Biochemist: The target is a histidine kinase from Enterobacterales: MSSHIPDDLPVLFAPPLWIEQILHNIVHNAVQAQDDNAAGTAWINLAAQTSDNGISITITDGGPGLSELALQQVFMPFFTTRAAGIGLGMALTETLIQRLNGSINVCNIAGLGGASFTLWLPVHPQEE

The starting minibinder is: SLHPVRLRLIRLGDGTFDARIYFDRDASNEAYLEALDEIADEAYQKMEALAELLQEAEEAGDEEAAEELRRKIRRVMQRALDRMVDELDEADRQ

Predicted starting complex, target first:
Amino acid sequence: MSSHIPDDLPVLFAPPLWIEQILHNIVHNAVQAQDDNAAGTAWINLAAQTSDNGISITITDGGPGLSELALQQVFMPFFTTRAAGIGLGMALTETLIQRLNGSINVCNIAGLGGASFTLWLPVHPQEE
Amino acid sequence: SLHPVRLRLIRLGDGTFDARIYFDRDASNEAYLEALDEIADEAYQKMEALAELLQEAEEAGDEEAAEELRRKIRRVMQRALDRMVDELDEADRQ
């Protein structure tokens, strides 16, 4: 696993537990995607950077990537529900990000097959 | 409430990773995790029942019933998400 978090990132003004839940849910999703890919070498890459008076965070995994349906529905409640878990984590993640006036999206990475989640959060969230 | 947040990645001893954010306050109360699980389970049970009815309506070609059931499912999901946010806000204040 690798990471790149610059020392000069701006400080986010947000509820701390919201940020923790957002990152936990995305990382947990990346870990679980690779548990089903037992033959491969597991990896996660996390990169953060300043973007548009905010922080952009990209989390990429070495898993099989998402099907076309999953790319469209990964943020829907209860999509990809596992027997032991209830699948609201990514829906909650999107909800928290939206309430911080940010954005999140997902794509598959070319040539590697893994998924890449990119979120953006403004330094000062605005209520709508 | 809004606080300054600094991002940090923490490597666990078993080769897995956890992303942690360090704060100015000691907020290690994890009772909210059980509350989140209860909210999700309750919503899942309601959604599962409505999804069965939706499938029956779709198979019968009853589009009016199907659309109403889709709206009910969306409301169940949104209410669960709103309750989860409330739990996070409550936990964050403690």

Structural biologist: All the structures and binding effects we discuss come from computational prediction, not from measurements at the bench.

Biochemist: What does Leu9→Gln do, in a binder loop?

Structural biologist: It is computed to be favorable, so this mutant becomes the template, the design we build on. Leu9 rests against target Met1, whereas the polar glutamine finds no steady partner. Elsewhere, binder Leu7, Leu12 and Phe17 gain contacts with target Leu9, Met1 and Ala42, respectively. The benefit may come from that rearranged hydrophobic packing.

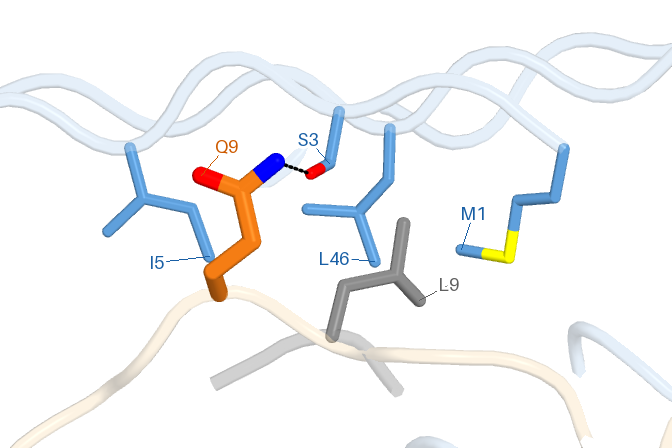
Leu9→Gln near target Met1, Ser3, Ile5 and Leu46, with the old side chain gray, the new one orange and target residues blue. Only one of the repeated predictions is pictured each time, with dashes for its possible hydrogen bonds; the text counts only contacts that most of the models share.

Biochemist: And Leu81→Asn, in the binder's second helix?

Structural biologist: That is computed to be strongly unfavorable, and the template keeps leucine. Leu81 sits against target Ala91 and Leu92, a nonpolar surface that probably suits an amide poorly. The mutant has no reliably predicted binding arrangement, so I can't describe its contacts.

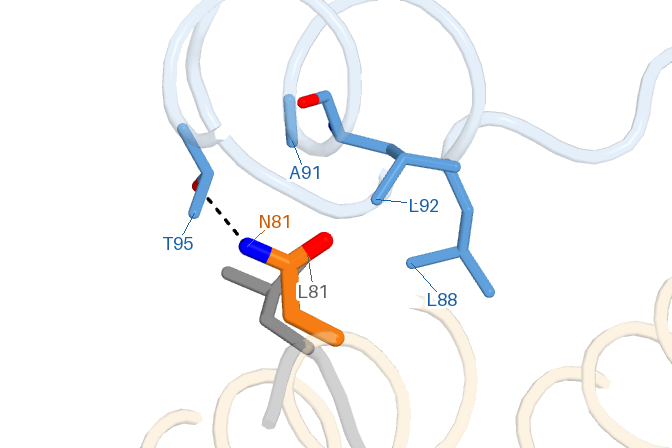
Leu81→Asn with target Leu88, Ala91, Leu92 and Thr95.

Biochemist: What about His3→Gln in the binder's strand, together with Met47→Tyr in its first helix?

Structural biologist: The pair is computed to be favorable, and both join the template. Like histidine, Gln3 makes a backbone-to-backbone hydrogen bond with target Ala14 and touches Pro16. Like methionine, Tyr47 meets target Phe78. Binder Arg25 and Ala43 lose contact with target Leu17 and Phe78, respectively. Pairing two aromatic rings might help, but neither mutation can be credited separately.

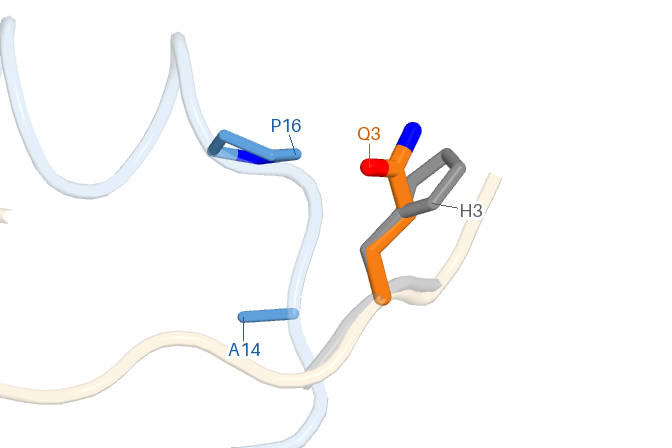
His3→Gln with target Ala14 and Pro16.

Biochemist: How does the loop mutation Asp14→Leu fare?

Structural biologist: It is computed to be neutral and isn't kept. Aspartate has no stable target contact, while leucine reaches target Met1. However, a hydrogen bond that binder Gln9 makes to target Ser3 in this template disappears, perhaps offsetting the gain.

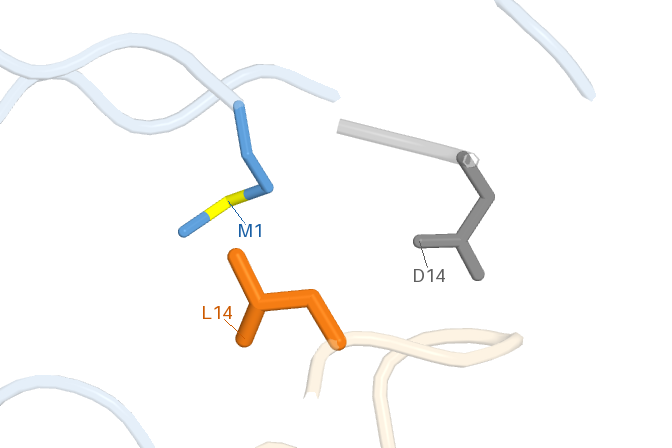
Asp14→Leu near target Met1, with the old binder overlaid on the new pose.

Biochemist: And Ala40→Ser, in the first helix?

Structural biologist: The computed effect is neutral, so alanine stays. Ala40 only grazes target Phe78, Ile86 and Leu88, and serine similarly brushes Phe78, Gly87 and Leu88, while binder Ala43 regains target Phe78. Such light contact seems to accommodate either small residue.

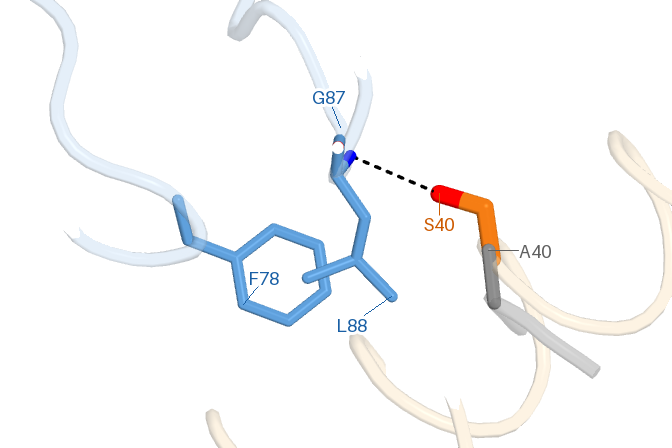
Ala40→Ser with target Phe78, Gly87 and Leu88.

Biochemist: Suppose Phe23→Gly, in a loop, is combined with Leu81→Asn?

Structural biologist: Together they are computed to be strongly unfavorable, and neither is kept. Glycine gives up the ring's contacts with target Ile19, Glu20 and Leu23. Asn81 trades packing against target Ala91 and Leu92 for a hydrogen bond to Thr95. Although binder Leu88 picks up target Leu92, removing two hydrophobic side chains probably costs much more. Glycine's share is unclear, since Leu81→Asn alone is already damaging.

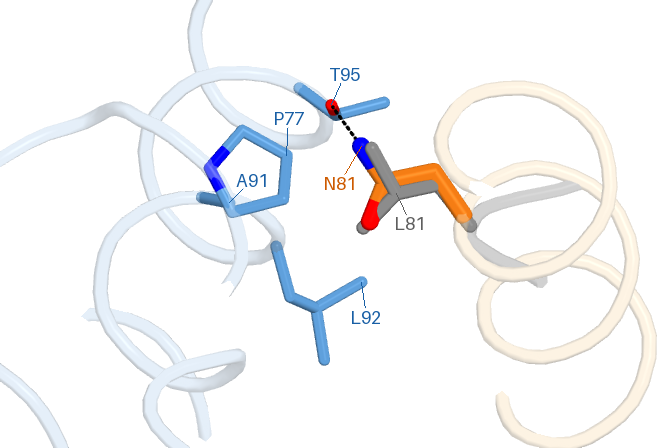
Leu81→Asn with target Pro77, Ala91, Leu92 and Thr95.

Biochemist: What happens with Phe17→Leu?

Structural biologist: It is computed to be neutral, leaving the template unchanged. In this loop, phenylalanine touches target Met1 and leucine touches Val31 instead, while binder Leu7 gains target Ile55. That looks like an even exchange of nonpolar contacts.

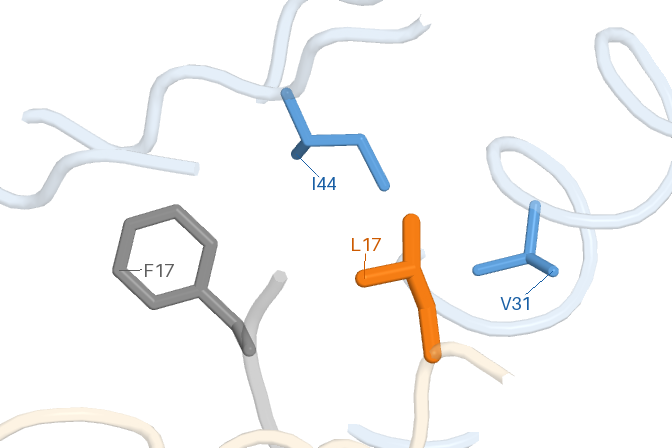
Phe17→Leu near target Val31 and Ile44, with the old binder overlaid on the new pose.

Biochemist: And Val85→Ile, in the second helix?

Structural biologist: This too is computed to be neutral, so valine remains. Val85 lies against target Trp18, Leu96 and Arg99. Isoleucine keeps those and adds Leu92, but valine apparently covers the patch well enough already.

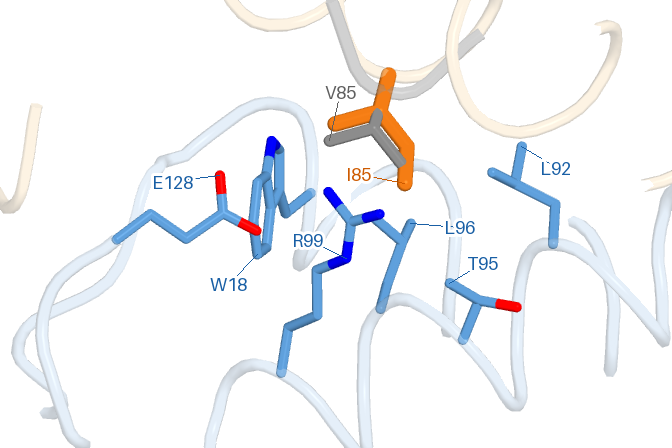
Val85→Ile with target Trp18, Leu92, Leu96 and Arg99.

Biochemist: What does Leu81→Asn do alone on the current template?

Structural biologist: It is computed to be strongly unfavorable and is dropped. Asparagine again hydrogen-bonds to target Thr95 instead of covering Ala91 and Leu92. With binder Phe23 intact, this suggests that the polar bond cannot repay the lost hydrophobic burial.

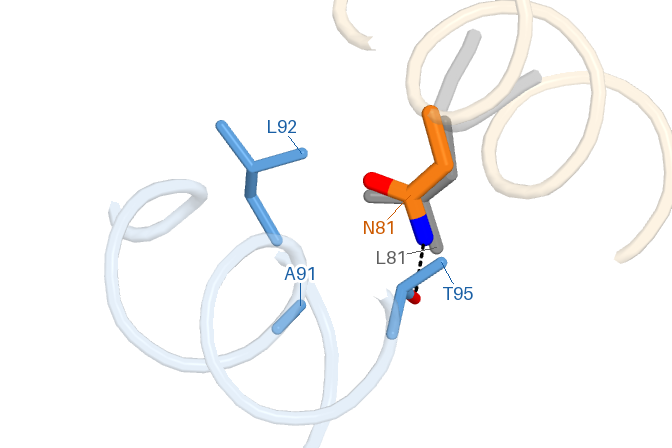
Leu81→Asn with target Ala91, Leu92 and Thr95.

Biochemist: How about Asp92→Met, toward the end of that helix?

Structural biologist: Its computed effect is neutral, and aspartate stays. Both residues contact target Pro15 and Leu17, but methionine loses the hydrogen bond to the Leu17 backbone. Binder Leu2 also gains target Glu127. That hydrogen bond seems dispensable when the packing remains.

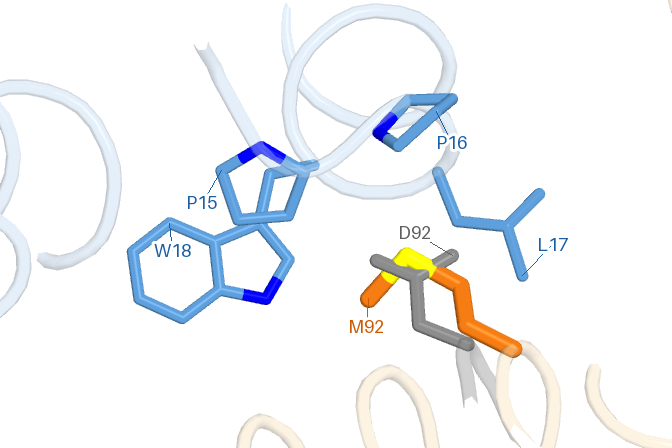
Asp92→Met with target Pro15, Pro16, Leu17 and Trp18.

Biochemist: What comes of the loop mutation Tyr22→Arg?

Structural biologist: It is computed to be favorable and enters the template. Tyrosine only skims target Leu23, and arginine only skims Glu20. Elsewhere, binder Val5 gains packing with target Leu12, binder Leu12 meets target Leu46, and binder Arg8 forms a salt bridge with target Asp7. A positive charge near Glu20 may help, or the benefit may be indirect, through a better-seated binder.

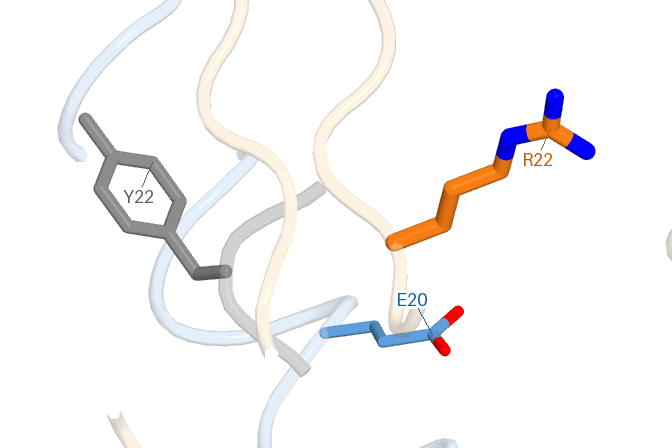
Tyr22→Arg near target Glu20, with the old binder overlaid on the new pose.

Biochemist: With Arg22 in the binder, how does Leu81→Asn fare?

Structural biologist: It is computed to be unfavorable, though less severely than before, and leucine stays. Contact with target Ala91 and Leu92 again gives way to a hydrogen bond with Thr95, consistent with this patch preferring a hydrophobic partner.

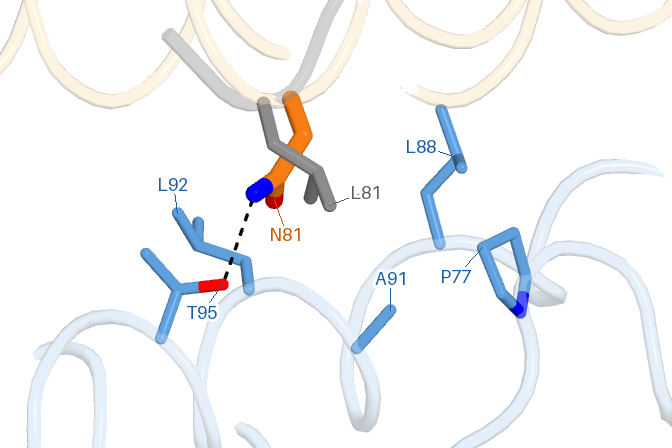
Leu81→Asn with target Pro77, Leu88, Ala91, Leu92 and Thr95.

Biochemist: And Gln45→Glu, in the first helix?

Structural biologist: That mutant is computed to be neutral and is set aside. Neither residue engages the target consistently, which may explain why the added charge matters little. Binder Phe17 gains a contact with target Gln32, without evident benefit.

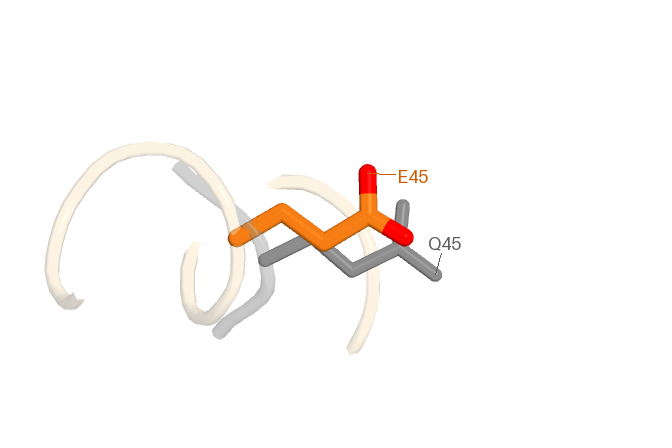
Gln45→Glu, with no target residue close enough to draw.

Biochemist: What about Arg8→Ala, in a loop?

Structural biologist: The change is computed to be neutral, so the template keeps arginine. Arg8 lies against target Ile5 and Asp7 and forms a salt bridge with the latter, whereas alanine scarcely reaches Ile5, Pro6 and Asp7. Binder Asp92 also loses target Pro15. The salt bridge apparently adds little, perhaps because water competes for both charges.

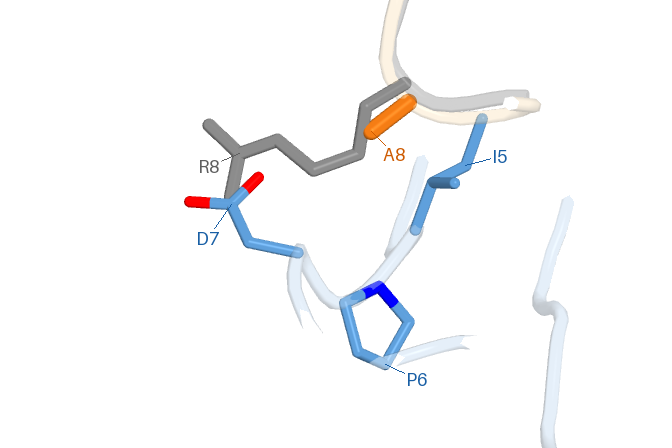
Arg8→Ala with target Ile5, Pro6 and Asp7.

Biochemist: And Val85→Pro, in the second helix?

Structural biologist: Proline is computed to be unfavorable and isn't adopted. In this template valine contacts target Trp18 and Arg99. Proline adds Leu92 and Leu96, and binder Leu88 gains target Leu17, but binder Ile21 and Asp92 lose target His24 and Pro15, respectively. Since isoleucine is tolerated here, the likely problem is the backbone: proline lacks the amide hydrogen a helix uses for hydrogen bonding.

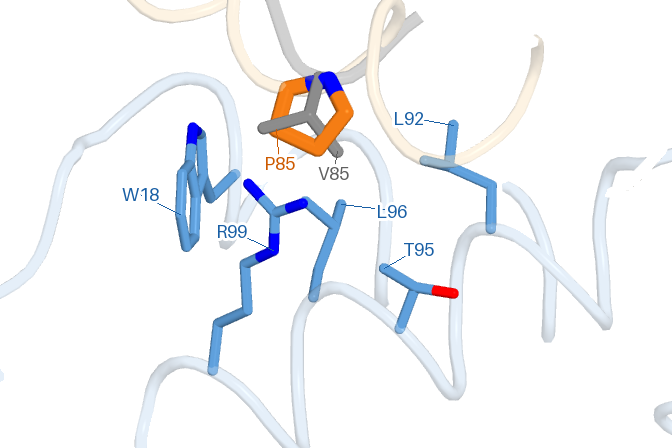
Val85→Pro with target Trp18, Leu92, Leu96 and Arg99.

Biochemist: What does Phe23→Tyr do?

Structural biologist: It is computed to be unfavorable, so phenylalanine remains. From its loop, Phe23 nestles against target Pro16, Ile19 and Glu20, with a backbone hydrogen bond to Glu20. Tyrosine retains only the Glu20 packing. Binder Val5 shifts from target Leu12 to Ile19, and binder Ile10 gains target Leu23. The added hydroxyl may be hard to bury, displacing the ring.

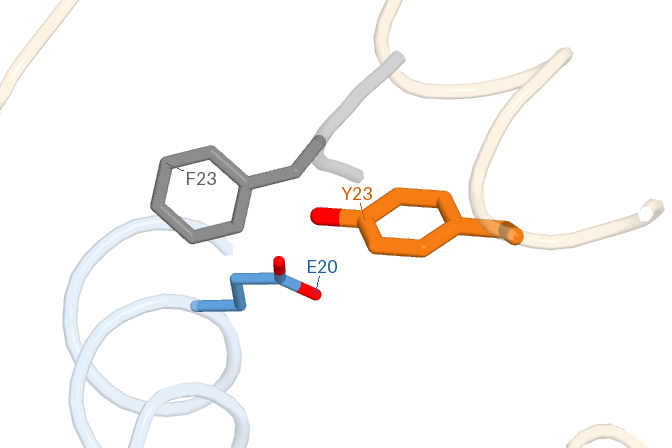
Phe23→Tyr near target Glu20, with the old binder overlaid on the new pose.

Biochemist: And Arg8→His?

Structural biologist: It is computed to be neutral and isn't carried forward. Histidine still touches target Asp7 but loses the salt bridge and the Ile5 contact. As with alanine, this loop position appears permissive.

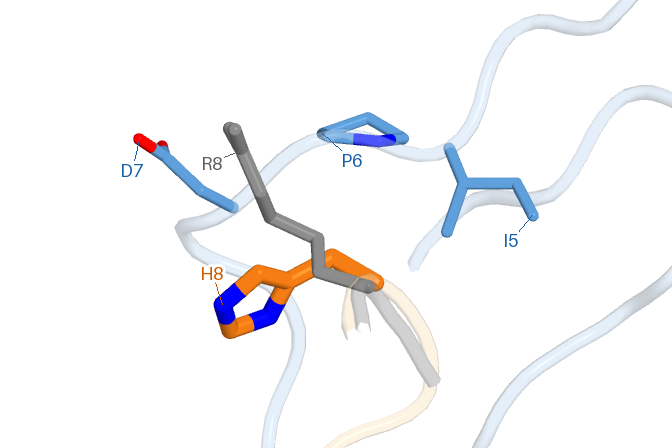
Arg8→His with target Ile5, Pro6 and Asp7.

Biochemist: Which design is best overall?

Structural biologist: The template carrying His3→Gln, Leu9→Gln, Tyr22→Arg and Met47→Tyr, which is computed to be far more favorable than the start: SLQPVRLRQIRLGDGTFDARIRFDRDASNEAYLEALDEIADEAYQKYEALAELLQEAEEAGDEEAAEELRRKIRRVMQRALDRMVDELDEADRQ

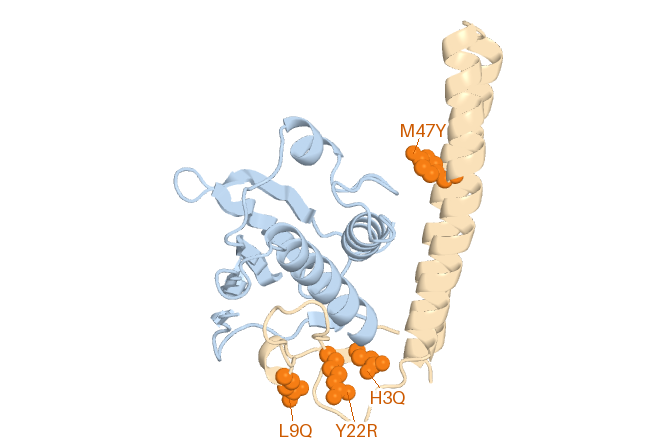
The final complex, with the target pale blue, the binder pale orange and side chains that differ from the start as orange spheres.

Biochemist: So what does this target want from a binder?

Structural biologist: The predictions favor hydrophobic packing from an intact helix and nearby loops. The clearest preferences are binder Leu81 against target Ala91 and Leu92, binder Phe23 against target Pro16 and Ile19, and valine or isoleucine at binder position 85 beside target Trp18. The modelled interface also pairs the backbones of binder residues 3 and 5 with target Ala14 and Leu12, and surrounds target Phe78 with binder Tyr44, Tyr47 and Met77, though these contributions aren't isolated.

In the binder, the predictions also favor Gln3 and Tyr47 together, and polar Gln9 and Arg22 despite their sparse direct contact. Extra nonpolar contact at position 14 and the salt bridge at position 8 appear optional. The changes they argue against are asparagine at 81, even with its hydrogen bond, a hydroxyl on the ring at 23, and proline at 85.